# Mutating a minibinder against carbonyl reductase [NADPH] 1

A tyrosine at the end of a helix marked the site on the target, carbonyl reductase [NADPH] 1, where it touched both strands of a 65-residue minibinder. All structures and outcomes here were predicted rather than measured, and real binding may differ.

Target sequence: MQQLQAEGLSPRCHQLDINDLQSIRALRDFLKKEYGGLDVLVNNAGISFNTPDPTLFHVQAEVTRKTNFFGTQDVCTELLPLIKPHGRVVNVSSFQSLRALHKCSPKLQEKFRSETITEEELVGLMNKSMEDTKNGVHQKEGWPDTAYGVTKIGVTVLSRIHARKLSEQRRGDKILLNACCPG

Starting binder: SRIRRMIEALIRFLEENADESRSEEYRELIRFLRRFLERFGDDERFRRILVIFPGVMVLLPAEDN

Folding the sequences together gives this model.
């Protein structure tokens, strides 16, 4: 923040908790009232495994999945309607998404690669990943050993689902939505 | 142009403030921002850019010039 101000820019900084829907909705209402919408949304609010929090590993994995996937989902749900024609949305993902996907069972890979997977099905898979990890059966159920990687699979697939919906619902507005990852 | 300056400043911020745990995410965001500059750096349509970080949001620019 201070560095951007020192370069002669006038950014606005607000506290935002993507795990708090009311925080997201307050931002939505502010953007709508003050600016009538957005041209570019960059979603880089996820947390990683290497935060300085010494919380137990399974709790860290659960918080990581909840924050990175469901927080991103909520931000998109509330802010996508504000994206102006020719707008751009980027959900920051990782090449770890591709690596994690390759380590999933063939059955999970098929589901995540599906061109017809619904947002509800994806949410179900993210919830199942959390439950399987909590119950100690994630490897047996076909999940890789990376909470971060699984979460980034979710963000990548969610981006594809939302891009498809935008193409159908905002036809002609030329809004592009993608996940930001290698390749 | 104004959007070019804003995005170049954001790239510098990301390069200077990445920690090891987030360096991959920042590299991918930087790559996106650089490609965006190549294609749209002089496009006056892009006036409001919102970047969401953990716990905070940054709006660029906050006000019209």
């Amino acid at each position: 923040m201070q560095q951007l101000q020192a370069e002669g820019l006038s950014p606005r900084c607000h506290q935002l908790d993507i795990n708090d829907l009311q925080s997201i909705r307050a931002l939505r209402d502010f953007l709508k009232k003050e600016y009538g919408g957005l041209d570019v949304l960059v979603n880089n609010a996820g947390i990683s495994f290497n935060t300085p929090d010494p919380t137990l590993f399974h709790v860290q994995a659960e918080v990581t999945r909840k924050t990175n996937f469901f927080g991103t989902q909520d931000v998109c749900t509330e802010l996508l309607p504000l994206i102006k024609p020719h707008g751009r949305v980027v959900n920051v993902s990782s090449f770890q998404s591709l690596r994690a996907l390759h380590k999933c069972s063939p059955k999970l890979q098929e589901k995540f690669r599906s061109e017809t997977i619904t947002e509800e099905e994806l949410v179900g898979l993210m919830n199942k990943s959390m439950e399987d990890t909590k119950n100690g059966v994630h490897q047996k159920e076909g999940w890789p050993d990376t909470a971060y990687g699984v979460t980034k699979i979710g963000v990548t697939v969610l981006s594809r689902i939302h891009a498809r919906k935008l193409s159908e619902q905002r036809r002609g507005d030329k809004i592009l939505l993608n996940a930001c990852c290698p390749g | 142009s104004r959007i070019r300056r804003m995005i170049e400043a954001l790239i510098r911020f990301l390069e200077e403030n990445a920690d090891e745990s987030r360096s991959e995410e920042y590299r991918e965001l930087i790559r996106f921002l650089r490609r965006f500059l190549e294609r749209f750096g002089d496009d006056e349509r892009f006036r409001r850019i919102l970047v969401i970080f953990p716990g905070v949001m940054v709006l660029l620019p906050a006000e019209d010039n």

The binder's first strand paired with the target backbone from Asp39 to Ala45, and its second with Arg12 and His14. Its first helix lay near the target's N-terminus, while its second covered Val40, Val42, Val90 and Cys180. Each candidate was compared with the parent sequence, the best design up to that point.

## Candidate 1: E28D and R45E

Binder Glu28, in the second helix, rested against target Ser94 and Cys181, and loop residue Arg45 hydrogen-bonded to target His86. Mutating both brought a large predicted loss. The binder could no longer be placed reliably. Charge reversal near target Asp39 may have contributed, but neither mutation was tested alone.

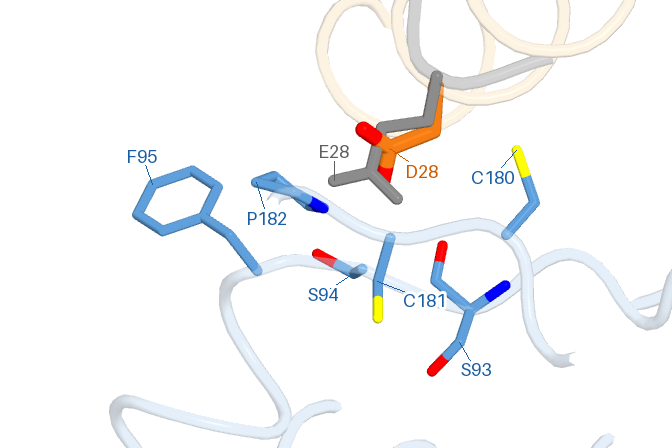
E28D overlaid on the parent's pose near target Ser94 and Cys181, with the old side chain gray, the new one orange and target residues blue. Here and below, any dashes link polar atoms that lie close in one sampled model; the discussion ignores those that don't recur across predictions.

## Candidate 2: R12S and R22L

In the binder's first helix, Arg12 formed a salt bridge with target Glu7, while loop residue Arg22 hydrogen-bonded to the backbone of target Asn44 and Gly46. Predicted binding was essentially unchanged, and the parent sequence stayed. Ser12 made no lasting contact and Leu22 only grazed target Ile47 and Ser48, suggesting that both arginines' interactions were dispensable.

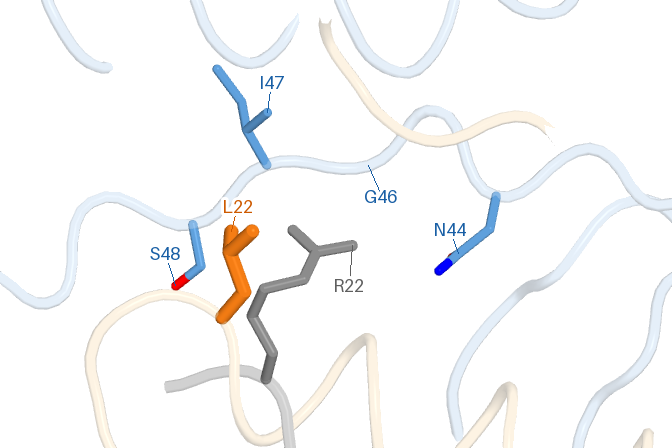
R22L beside target Asn44, Gly46, Ile47 and Ser48.

## Candidate 3: R22S and F46N

These mutations replaced the binder's backbone-binding Arg22 and its Phe46, a loop residue lying against target Asp39 and Val40. The candidate came out behind in the prediction. No dependable pose emerged. Since Arg22 had already proved replaceable, the missing aromatic ring seemed the likelier cause, although serine need not behave like leucine.

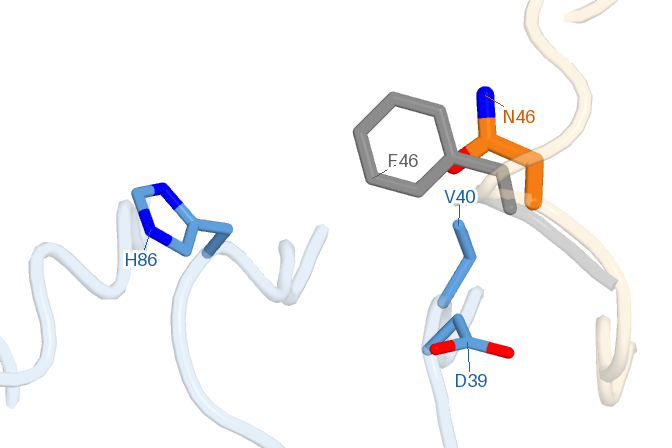
F46N near target Asp39, Val40 and His86.

## Candidate 4: L50R

Binder Leu50, in the first strand, paired its backbone with target Val40 and Val42 and tucked its side chain against Leu38 and Leu41. With arginine there, the modelled interface deteriorated sharply. The binding arrangement became uncertain, probably because this hydrophobic patch could not accommodate a long, charged side chain.

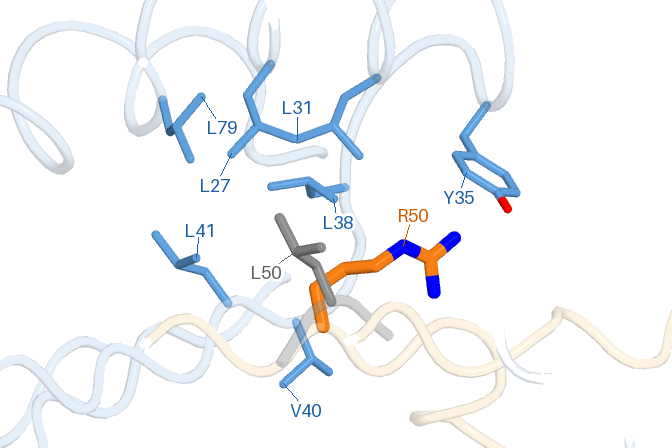
L50R among target Leu31, Leu38 and Leu41.

## Candidate 5: E16R and E28D

Glu16, in the binder's first helix, hydrogen-bonded to target Gln3, and Glu28 touched target Ser94 and Cys181. The prediction stayed about level, so neither mutation was kept. Arg16 formed a salt bridge with target Glu7, and Asp28 met target Pro182. This tolerance of aspartate pointed toward R45E as the trouble in candidate 1, unless Arg16 masked a cost here.

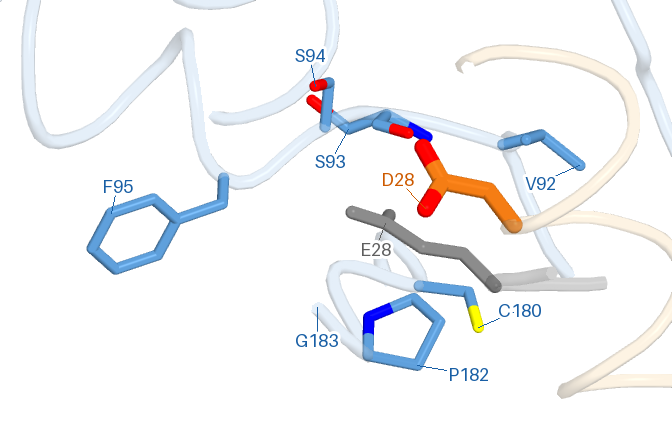
E28D near target Ser94, Cys180 and Pro182.

## Candidate 6: P54G and M57A

Binder Pro54, in the turn between the strands, leaned on target Ala45. Met57, in the second strand, paired with target His14 and touched His14, Leu16 and Leu27. The double mutant was predicted to bind better and became the parent sequence. Gly54 just brushed target Asn44, while Ala57 retained the backbone pairing and the Leu27 contact. A more flexible turn, a smaller side chain or both may have let the strands settle more comfortably.

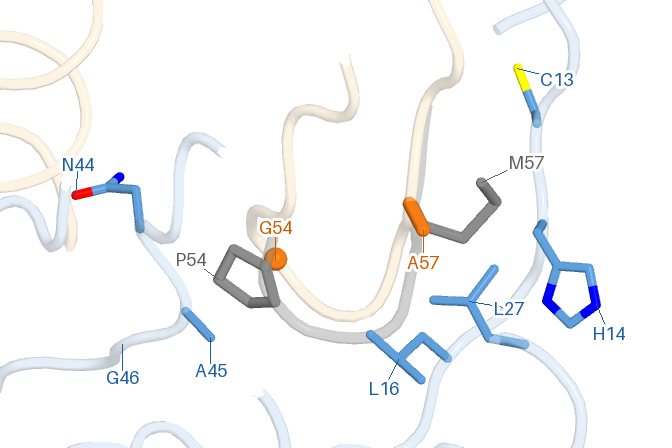
M57A and P54G with target His14, Leu16, Leu27, Asn44 and Ala45.

## Candidate 7: F32Y

Phe32, in the binder's second helix, covered target Val42, Val90 and Cys180. Adding a hydroxyl gave a predicted gain, and the mutation was carried forward. Tyr32 covered the same residues, while binder Ile52 picked up packing against target Ala45 and binder Arg35 lost hold of target Pro182. No new hydrogen bond appeared, and the contacts did not clearly explain the gain.

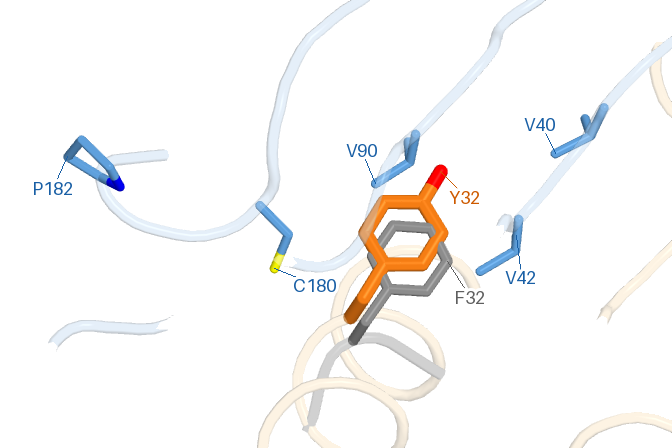
F32Y against target Val42, Val90 and Cys180.

## Candidate 8: F13E

Binder Phe13, in the first helix, lay against target Met1, Gln3 and Leu4. Glutamate made little difference to predicted binding and was not adopted. It hydrogen-bonded to the backbone of target Met1, Gln2 and Gln3, so polar contacts may have compensated for the lost aromatic packing.

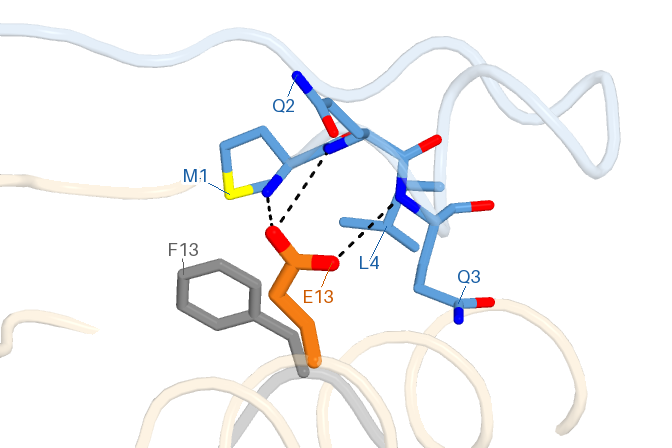
F13E beside target Met1, Gln2, Gln3 and Leu4.

## Candidate 9: E25I and I49F

The binder's second-helix Glu25 touched target Tyr148, and its first-strand Ile49 sat on target Val40. Predicted binding was reduced by the pair. Ile25 instead met target Ile47 and Ser48, with a backbone hydrogen bond to Asn44, and Phe49 reached both Val40 and Val42. Crowding by the ring or loss of the glutamate may have outweighed the added hydrophobic contact.

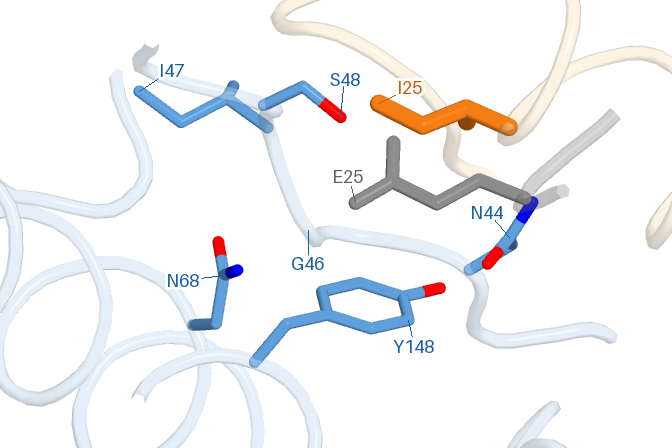
E25I near target Asn44, Ile47, Ser48 and Tyr148.

## Candidate 10: R48K

Binder Arg48, in the first strand, paired with target Asp39 and Val40, touched Tyr35 and hydrogen-bonded to its backbone, all close to the like charge of target Lys84. Lysine came out roughly even in the prediction, leaving the parent sequence in place. It reproduced those interactions, as might be expected of another long, positive side chain.

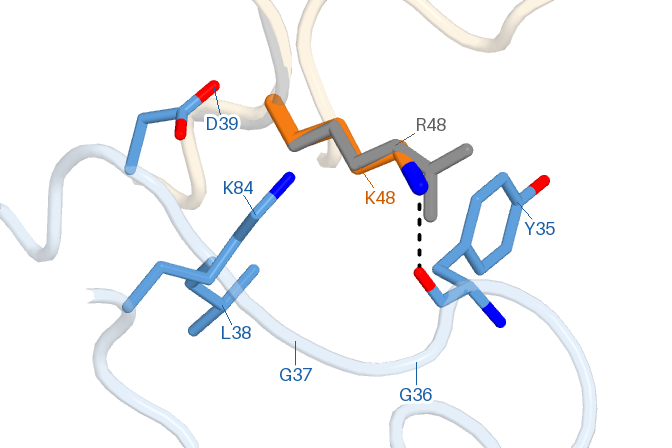
R48K with target Tyr35, Asp39 and Lys84.

## Candidate 11: S21E

Ser21, in the loop between the binder's helices, had only glancing contact with target Ser48. There was no clear predicted gain or loss, and serine stayed. Glu21 skimmed target Asn50 and Thr51, consistent with a peripheral position.

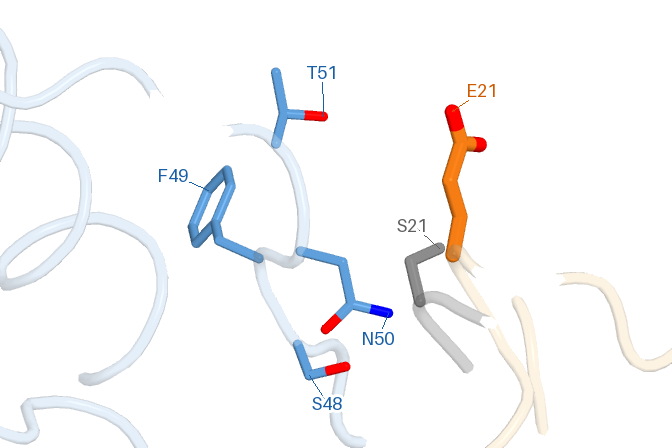
S21E near target Ser48, Asn50 and Thr51.

## Candidate 12: R5P and I49Q

Binder Arg5, early in the first helix, scarcely reached target Leu9, whereas Ile49 rested on target Val40. This candidate was predicted to bind far worse. It had no trustworthy pose. Proline could have disrupted the helix, and glutamine could have weakened hydrophobic packing, but their effects were not separated.

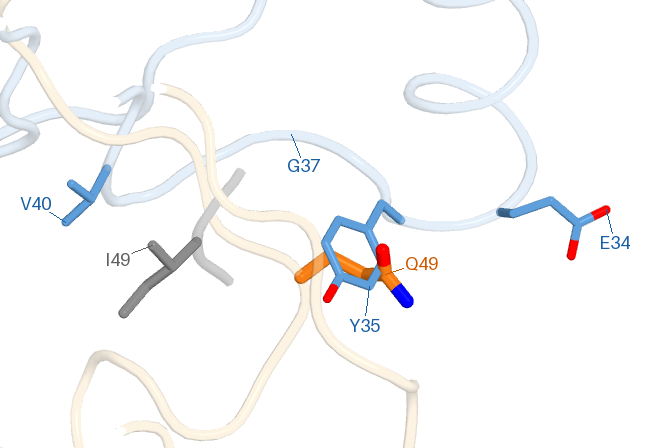
I49Q overlaid on the parent's pose near target Tyr35 and Val40.

## Candidate 13: M6Q and L59I

Met6, in the binder's first helix, touched target Leu9 and Ser10. Leu59, in the second strand, paired with target Arg12 and lay against Arg12, Leu31 and Tyr35. The modelled interface improved, and both mutations entered the parent sequence. Gln6 still touched Leu9, while Ile59 kept leucine's contacts and added target Phe30. A β-branched residue suits a strand and may have fitted this patch better, though M6Q could also have contributed.

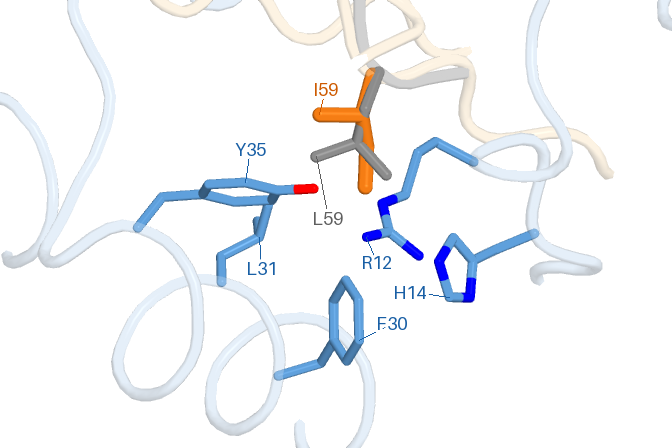
L59I among target Arg12, Phe30, Leu31 and Tyr35.

## Candidate 14: I49V and A57H

Binder Ile49 contacted target Val40, and Ala57 touched target Leu27 while pairing with His14. The candidate fell far behind in the prediction. Val49 still met Val40, and His57 added a hydrogen bond to the His14 backbone plus packing against target His14 and Leu16. These contacts did not account for the loss. A bulky polar ring may have fitted poorly, or the shorter valine may have packed less well.

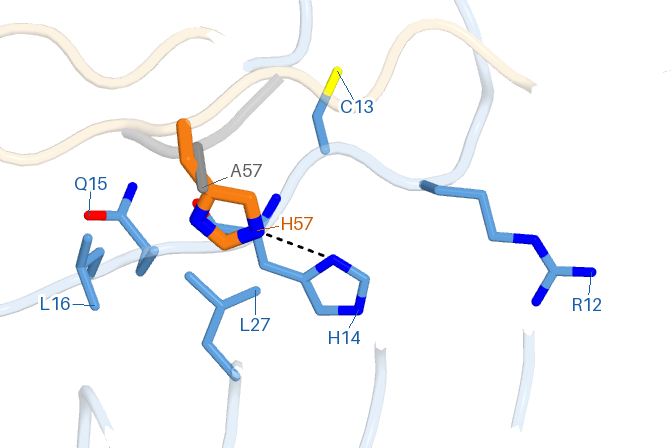
A57H beside target His14, Leu16 and Leu27.

## Candidate 15: R48K and P61D

Binder Arg48 now lay against target Tyr35 and Leu38 while pairing with Asp39 and Val40. Pro61, ending the second strand, had no persistent target contact. Predicted binding was improved, and both mutations were kept. Lys48 retained the pairing and the Tyr35 contact, and Asp61 also settled against Tyr35. Because R48K alone had been neutral on an earlier parent, P61D seemed the likelier contributor, perhaps by freeing the strand's end from proline's constraint.

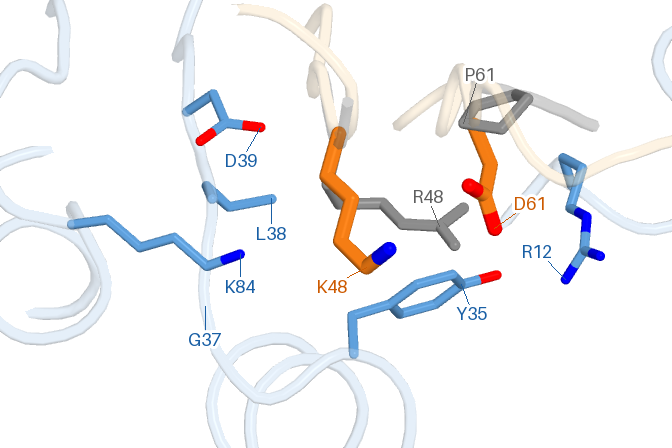
R48K and P61D around target Arg12, Tyr35 and Asp39.

## The final design and what the predictions favored

Candidate 15 was the best overall and came out far ahead of the start in the prediction. It carried M6Q, F32Y, R48K, P54G, M57A, L59I and P61D.

Final binder: SRIRRQIEALIRFLEENADESRSEEYRELIRYLRRFLERFGDDERFRKILVIFGGVAVILDAEDN

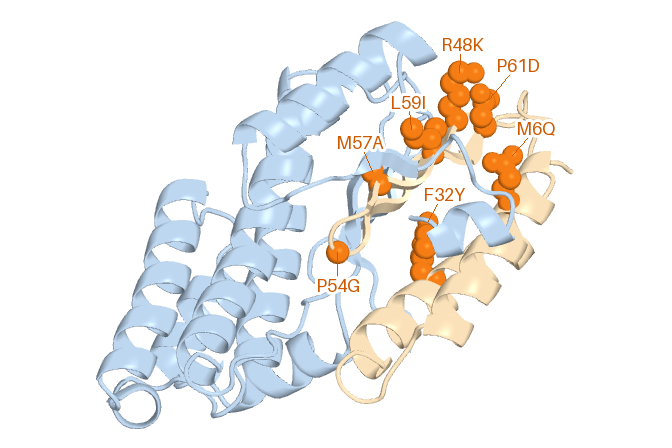
The final complex, with the target pale blue, the binder pale orange and side chains differing from the start as orange spheres.

The predictions favored a binder that paired its strands with the target's backbone and backed that pairing with hydrophobic side chains of suitable size. Binder Ile49, Leu50, Val51 and Ile52 carried this contact along target Leu38 to Ala45, and Ile59 fitted against target Phe30, Leu31 and Tyr35. Aromatic residues at binder positions 32, 36 and 46 covered the surface around target Val40 and Val42, with tyrosine preferred over phenylalanine at 32. On evidence from paired mutations only, the predictions also favored glycine at 54, a small residue at 57 and aspartate at 61.

Binder positions 12, 13, 16 and 21 appeared tolerant. The clearest thing to avoid was arginine at 50. Replacing Ile49, removing the Phe46 ring, reversing the charge at 45, and introducing Pro5, Ile25 or His57 all accompanied predicted losses, though none was tested alone. Overall, the predictions seemed to favor a good fit along the strands over extra contacts as such.